Student: The target is the ribosomal silencing factor RsfS, with this sequence: MQNEELVQLAVAALEDMKAKDITVIDVRGKTSVTDFMVIASGTSSRHVKSLADNVLEKVKEQGVRPIGSEGLDSGEWALLDLGDVVVHAMQVATRQFYDLERLWQGAEQSRAQHGGTQGYEPPDFDKE
The starting binder is a nanobody, numbered straight along its chain: QVQLVESGGGLVQPGGSLRLSCAASGSSFLSYVMGWYRQAPGKQRELVAHINTNGRTEYADSVKGRFTISRDNAKNTVYLQMNSLKPEDTAVYYCNEDGHSALVRSIMGLGSESSWGQGTQVTVSS

A model of the two together, with the target as the first chain:
């Protein structure tokens, strides 16, 4: 399965179970061992577990074999290593505590880097 | 690689206090969640407290209200203030990156930034 298809499958499985604040981080160029990190929030330990279980179910249905998992029983932070994609389903407070986006300090999707290479700098009209 | 050196342990009476220090080298130390751990003889190493980059803290139930973790980013140092010490607190104390953060870093191919040091012995005894 193409890595972008795996991301879409994981995102759809998370959306299926009403995950909050799904964020996809492209880590290609930062590491050679995986391509994407998908982070989503759940509102309780049971919700986090259901998010992770559904991701596992949907990827297995498509023939993807997870390499590893962590935290499924506790439901504070479920981590799923799918190879080209690593999925994090986390309770909101846990996600804020660990701030995983800091691992990618140079991988910012900020307008400053992409605007320069994309030639794009219009005002962000969603920031009224 | 981050080098971590624990210090400040010793022999203390019940009810006493100690302040542990964890000196770190390397700029990425300040970017991640750091923890204090302890290992008593015959037991597994356990998380005692951890602190994120913004100074938020969480504690094991057994030490809440008695222990305080803090960090000084300018000195690349993490501290553990231990008050009202009990015999049950007797252990070798270690600092390291939080296990979840280290696991994510490893899975993402960023490598571990630190390894376990030798720790510092705390003994609480009459």
């Amino acid at each position: 399965m193409q890595n972008e298809e795996l991301v879409q499958l994981a995102v759809a499985a998370l959306e299926d179970m009403k995950a909050k604040d799904i964020t996809v981080i492209d880590v290609r160029g930062k590491t050679s061992v995986t391509d994407f990190m998908v982070i989503a929030s759940g509102t309780s330990s049971r919700h986090v577990k259901s998010l992770a279980d559904n991701v596992l179910e949907k990827v297995k249905e498509q023939g993807v074999r997870p390499i590893g998992s962590e935290g499924l029983d506790s439901g504070e932070w479920a981590l799923l290593d799918l190879g080209d994609v690593v999925v994090h389903a986390m309770q909101v407070a846990t996600r804020q505590f660990y701030d995983l986006e800091r691992l990618w300090q140079g991988a910012e999707q900020s307008r400053a880097q992409h605007g320069g290479t994309q030639g794009y700098e219009p005002p962000d009209f969603d920031k009224e | 690689q981050v080098q971590l050196v624990e210090s400040g342990g010793g022999l203390v009476q019940p009810g006493g206090s100690l302040r542990l220090s964890c000196a770190a080298s390397g700029s990425s130390f300040l970017s991640y969640v750091m923890g204090w751990y302890r290992q008593a003889p015959g037991k597994q190493r356990e998380l005692v407290a951890h602190i994120n980059t913004n100074g938020r803290t969480e504690y094991a139930d057994s030490v809440k209200g008695r222990f305080t973790i803090s960090r000084d980013n300018a000195k690349n140092t993490v501290y553990l203030q231990m008050n009202s010490l009990k015999p049950e607190d007797t252990a070798v104390y270690y600092c390291n990156e939080d296990g979840h953060s280290a696991l994510v870093r490893s899975i993402m191919g960023l490598g571990s930034e630190s390894s376990w040091g030798q720790g510092t012995q705390v003994t609480v005894s009459s």
Where do they meet?

Tutor: The modelled site centres on target F97 and Y98, with W77, L79, D81 and V86 on nearby strands, T31 and T34 in a loop, and W104 on a helix. The nanobody's CDR1 and CDR2 lie mostly against F97 and Y98, while its long CDR3 covers the rest. Structures and binding effects alike are calculated here; nobody has measured them.

Student: The first step combines N54R in CDR2 with H100K and M108H in CDR3. N54 has no steady contact. H100 touches target W77 and Y98 and hydrogen-bonds to Y98. M108 sits against V27, T34, M37 and W104, and its backbone bonds to T31. What happens?

Tutor: The trio is predicted to improve binding greatly and becomes the running best. R54 hydrogen-bonds to the backbone of Q96. K100 keeps W77 and Y98 but loses the hydrogen bond. H108 keeps the T31 bond, adds one to H88 and reaches V86. The extra polar partners probably help, though the three shares can't be separated.

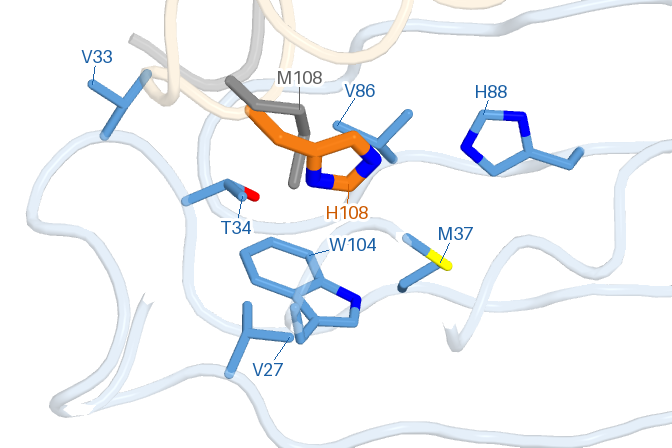
M108H near target T34, M37, V86, H88 and W104, with the old side chain gray, the new one orange and the target's residues blue. Each close-up shows one of several predicted models, with close polar atoms joined by dashes; only those that persist from model to model count as bonds in the text.

Student: Next come N52Q and R56G in CDR2, with D98S in CDR3. N52 contacts F97 and hydrogen-bonds to its backbone, R56 also rests on F97, and D98 contacts and hydrogen-bonds to Y98. Does this step rank higher or lower?

Tutor: Much lower, by prediction, so the running best stays. The model finds no dependable placement for the variant, so there are no new contacts to read. One likely factor is glycine at 56, which has no side chain to cover F97, but the blame can't be divided.

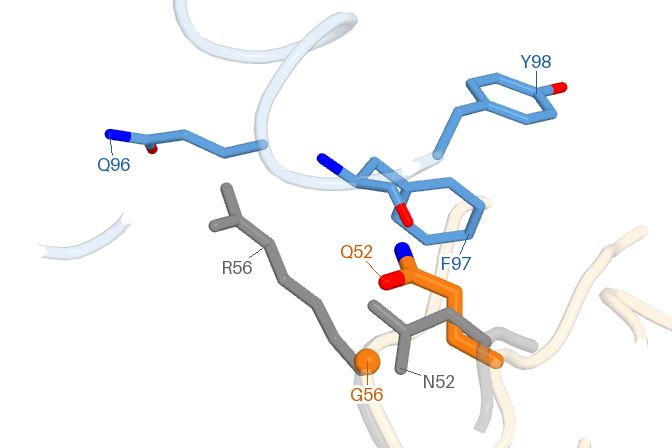
N52Q and R56G near target Q96, F97 and Y98, with the variant laid onto the earlier design's pose.

Student: Then I107V, alone, in CDR3. I107 lies against L79 and V86. What does a slightly smaller side chain do?

Tutor: It is predicted to be helpful, a plain gain, and V107 is carried forward. Valine keeps V86, gives up L79, and meets D81 and P123. Perhaps the smaller greasy side chain simply fits better here; the contacts alone don't settle it.

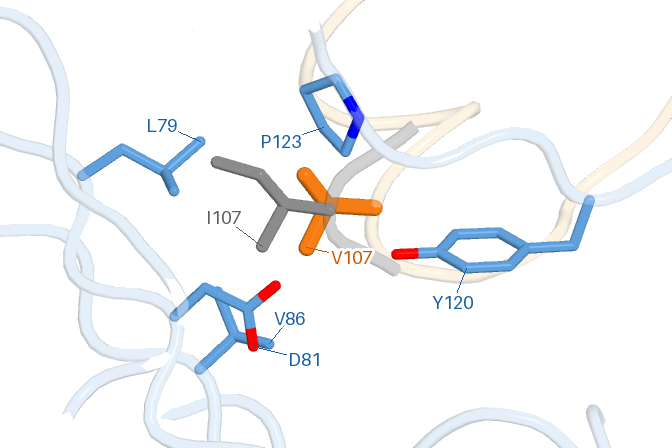
I107V near target L79, D81, V86 and P123.

Student: E58R is another single substitution, in CDR2. E58 rests against F97, and the new residue reverses its charge. Is that harmless?

Tutor: No, it is predicted to be very harmful, and E58 stays. The variant has no reliable modelled pose, so the contacts offer no explanation. All that can be said is that a long, positive side chain is a poor swap here.

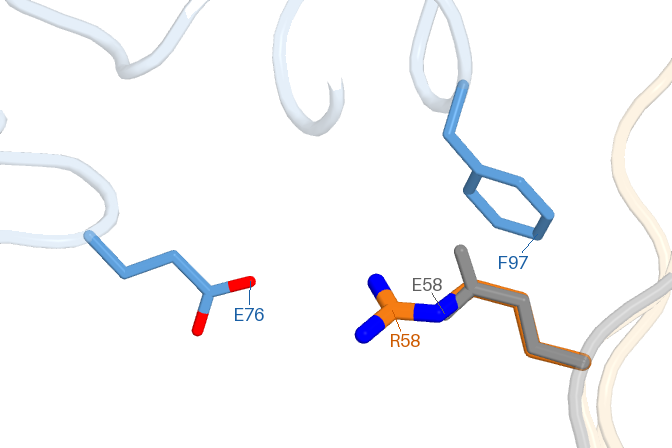
E58R near target E76 and F97, with the variant laid onto the earlier design's pose.

Student: Now R54Q and T57I in CDR2, plus L103I in CDR3. In the running best, R54 forms a salt bridge with D99, although target R102 is close by. T57 only grazes F97, and the binder's L103 contacts E70 and L79. How does the set fare?

Tutor: It ranks far lower in the predictions and is dropped. Q54 merely brushes R102, I57 still grazes F97, and I103 has no lasting contact. The whole pose shifts too, and K100 loses Y98. Neutral glutamine cannot replace the salt bridge to D99, which may be part of the cost.

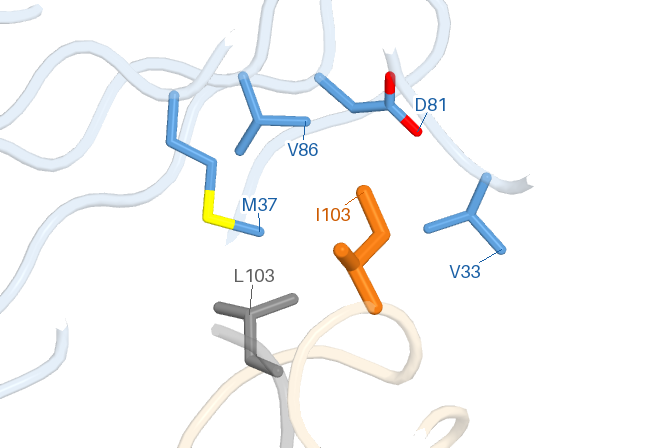
L103I near target V33, M37, D81 and V86, with the old binder laid onto the new pose.

Student: The following step joins V33Y in CDR1, R54N in CDR2 and H108V in CDR3. V33 touches F97 and Y98, and R54 pairs with D99. H108 now hydrogen-bonds to T34 and contacts M37, V86 and W104, besides its backbone bond to T31. Better or worse?

Tutor: Much worse, as predicted, and none of the three is kept. No trustworthy pose emerges. A plausible contributor is valine at 108, whose side chain cannot hydrogen-bond to T34, but the step doesn't isolate it.

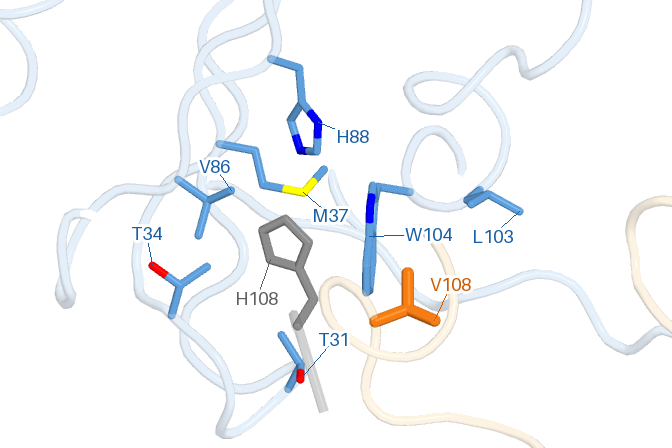
H108V near target T31, T34, M37, V86 and W104.

Student: What about S31N in CDR1, R56K in CDR2 and L110P in CDR3? S31 just grazes the target's L103, R56 now makes only light contact with Q96 and F97, and L110 sits on W104.

Tutor: This combination is predicted to impair binding severely, so the running best is unchanged. Its placement is left unresolved. Proline's rigid ring may suit position 110 poorly, though the other two substitutions could matter as well.

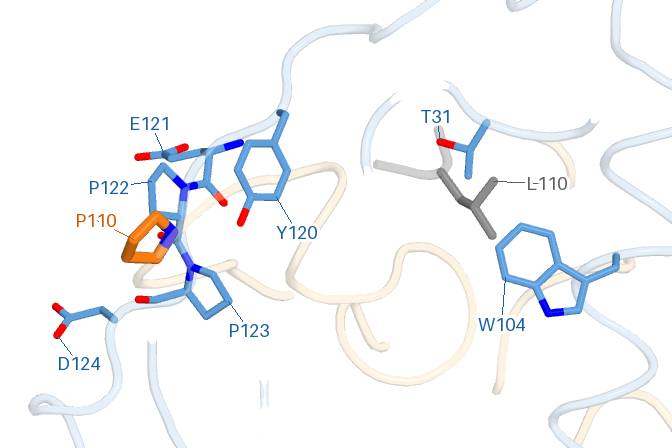
L110P near target T31, W104, Y120 and P122, with the variant laid onto the earlier design's pose.

Student: E58R returns, this time with H108M and E113S in CDR3. E58 rests on F97, H108 has its bonds to T31 and T34, and E113 sits near the like-charged E121 of the target. Does the company change anything?

Tutor: The step still ranks lower, by a plain margin, and is not kept. This time R58 is placed: it holds F97 and forms a salt bridge with E76. M108 keeps the backbone bond to T31 and gains V27, but loses W104 and the hydrogen bond to T34, which methionine is poorly suited to replace. S113 touches nothing steadily. So a modelled salt bridge doesn't guarantee a better prediction.

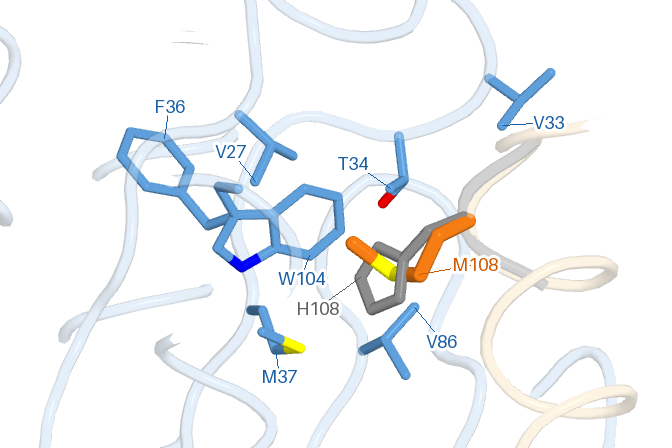
H108M near target V27, T34, M37, V86 and W104.

Student: Two tyrosines come next, N52Y and R54Y in CDR2, with E113K in CDR3. N52 bonds to the backbone of F97, R54 pairs with D99, and E113 faces E121. Would aromatic rings suit this surface?

Tutor: Not in this set: it is predicted to be very harmful, and the running best stands. The model settles on no clear pose. Tyrosine at 54 lacks the positive charge that pairs with D99, which could explain part of the loss.

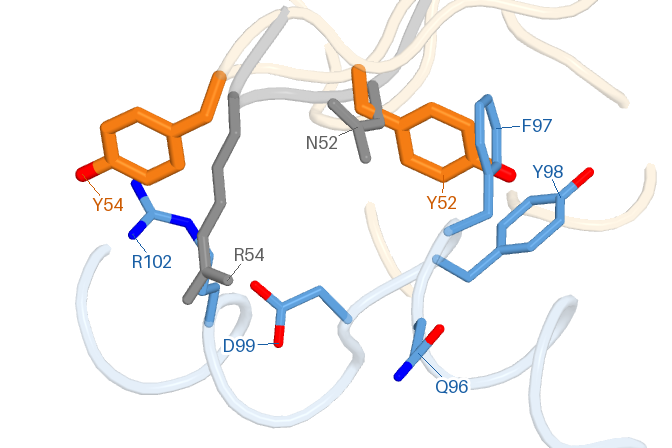
N52Y and R54Y near target Q96, F97, Y98, D99 and R102, with the variant laid onto the earlier design's pose.

Student: E58R appears again, now with K100F and V107R in CDR3. E58 lies on F97, K100 on W77 and Y98, and V107 on D81, V86 and P123. Can arginine at 107 use the acidic residues nearby?

Tutor: In the model it does, with salt bridges to E70 and D81, yet the step ranks far lower and is dropped. R58 again pairs with E76, F100 keeps W77 and Y98, and the pose shifts. R107 gives up V86, so the lost greasy contact may outweigh the added charge pairs.

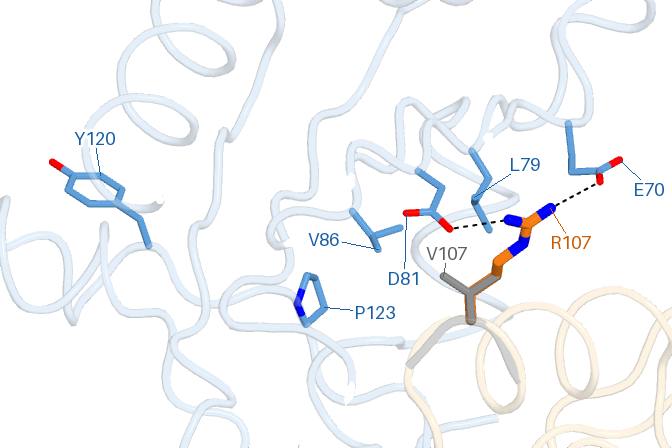
V107R near target E70, L79, D81 and V86.

Student: Then V33I in CDR1, R56D in CDR2 and S101M in CDR3. V33 touches F97 and Y98, R56 barely reaches Q96 and F97, and S101 only grazes Y98. What is the verdict?

Tutor: The set is predicted to improve binding greatly, and all three are carried forward. I33 keeps both contacts, D56 rests on F97, and M101 reaches Y98 and L100 as the pose shifts. Methionine's larger nonpolar side chain offers more surface than serine's, a likely benefit, but the credit belongs to the group.

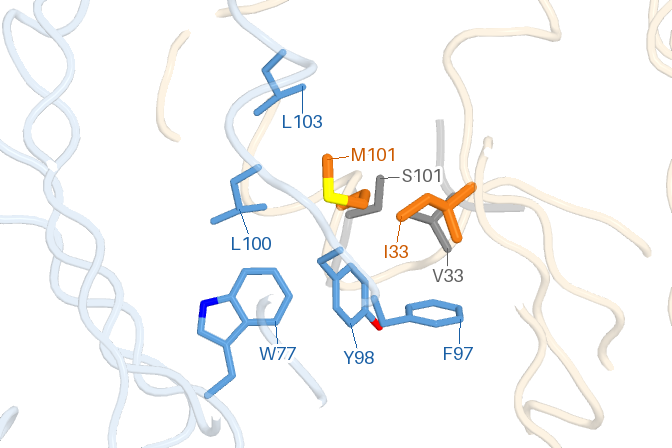
V33I and S101M near target W77, F97, Y98 and L100.

Student: With those in place, H108L, G109S and L110A all change CDR3. H108 bonds to T31 and T34, G109 grazes T31 and V33, and L110 covers W104. Is the loop tolerant?

Tutor: Apparently not: the trio is predicted to be very harmful and is rejected. L108 keeps the backbone bond to T31 but loses T34 and V86. S109 just skims T31, and A110 leaves W104. Alanine is probably too small to cover that tryptophan, though the losses come together.

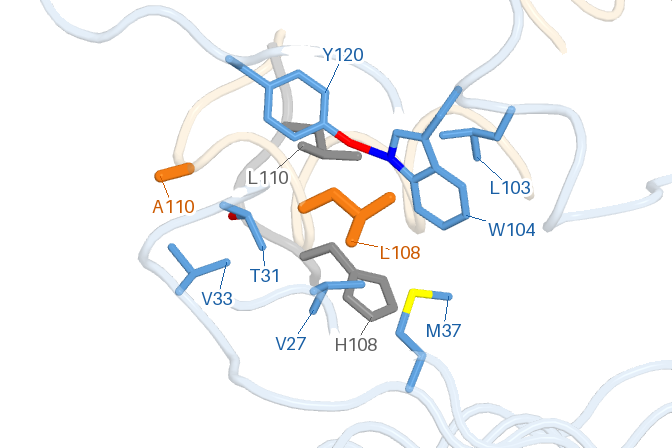
H108L and L110A near target V27, T31, V33, M37 and W104, with the old binder laid onto the new pose.

Student: D56E in CDR2 now joins D98V and V107D in CDR3. D56 rests on F97, D98 hydrogen-bonds to Y98, and V107 touches D81 and V86. Which way does this go?

Tutor: Sharply down in the predicted ranking, so the running best holds. The variant's pose can't be relied on. An aspartate at 107 would bring negative charge towards D81, a reasonable suspect among the three.

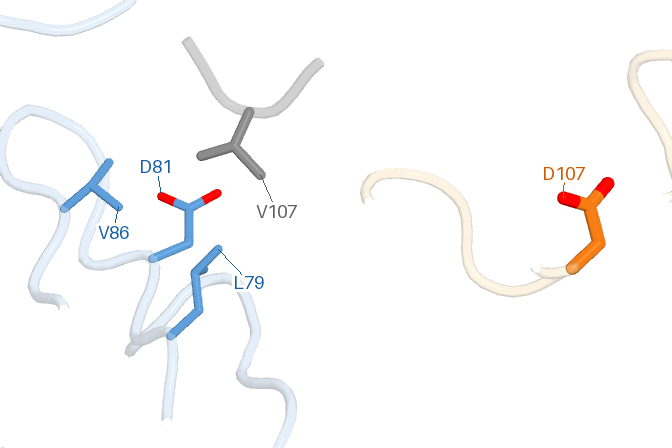
V107D near target L79, D81 and V86, with the variant laid onto the earlier design's pose.

Student: V107D comes back with I33V in CDR1 and L103F in CDR3. I33 holds F97 and Y98, the binder's L103 touches E70 and L79, and V107 is as before. Does a different setting rescue it?

Tutor: No, this step also ranks far lower and is set aside. The pose shifts, and D107 leaves D81 and V86 to skim T31 and S32. V33 keeps only Y98, while F103 trades E70 for D81. H50 gains a hydrogen bond to Y98, but K100 loses that residue. Charged aspartate is a poor stand-in for valine against V86, which probably contributes.

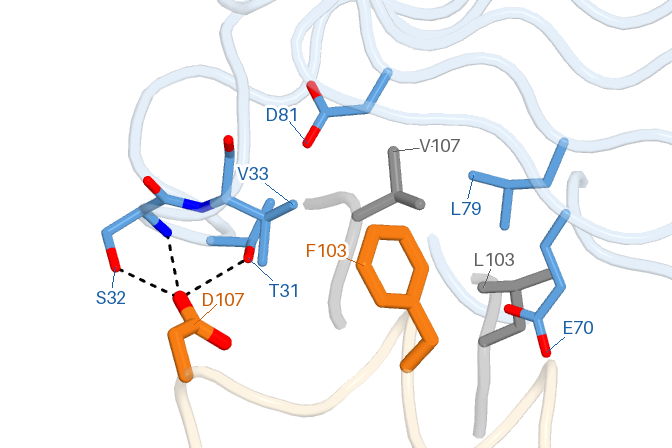
L103F and V107D near target T31, S32, E70, L79 and D81, with the old binder laid onto the new pose.

Student: Last, I33L alone in CDR1. I33 rests on F97 and Y98, and leucine is the same size and just as greasy. Is it harmless?

Tutor: It is predicted to impair binding, plainly though not drastically, so I33 stays. L33 keeps both contacts and H50 even gains Y98, so the contacts don't explain the drop. Side-chain shape may matter.

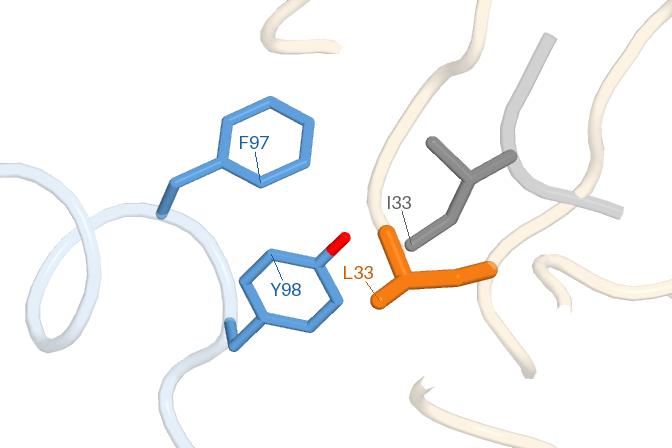
I33L near target F97 and Y98.

Student: So which design finishes best?

Tutor: The running best with V33I, N54R, R56D, H100K, S101M, I107V and M108H, predicted to bind far better than the start: QVQLVESGGGLVQPGGSLRLSCAASGSSFLSYIMGWYRQAPGKQRELVAHINTRGDTEYADSVKGRFTISRDNAKNTVYLQMNSLKPEDTAVYYCNEDGKMALVRSVHGLGSESSWGQGTQVTVSS

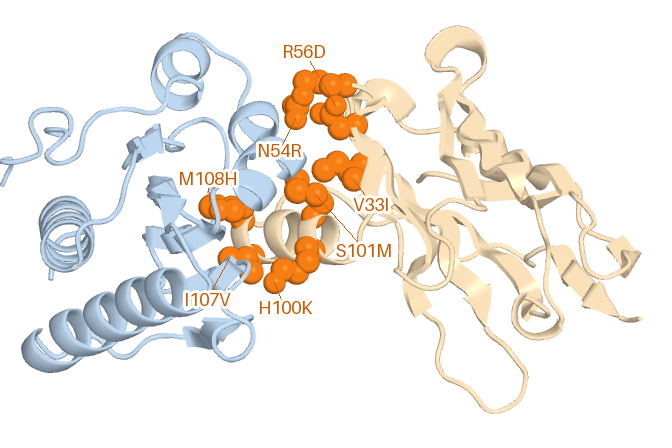
The whole final complex, target pale blue and binder pale orange, with the substituted side chains as orange spheres.

Student: What does this target want from a binder?

Tutor: The predictions favor a snug, mostly greasy cover with a few well-placed polar groups. Around F97 and Y98, they favor isoleucine at 33, N52, D56, E58 and D98, with K100 and M101 alongside. Only I33 over leucine and E58 over arginine are tested alone. On the strands, a small greasy residue suits 107: valine beats isoleucine in isolation, and the sets with arginine or aspartate there all fall. L103 and L110 look worth keeping, since every set that replaces them ranks lower. H108 suits the T31 and T34 pocket better than methionine, valine or leucine appear to, and R54 suits D99, but those comparisons all come from combined substitutions. Avoid adding charge just because an opposite charge is near: modelled salt bridges from R58 and R107 don't rescue their steps.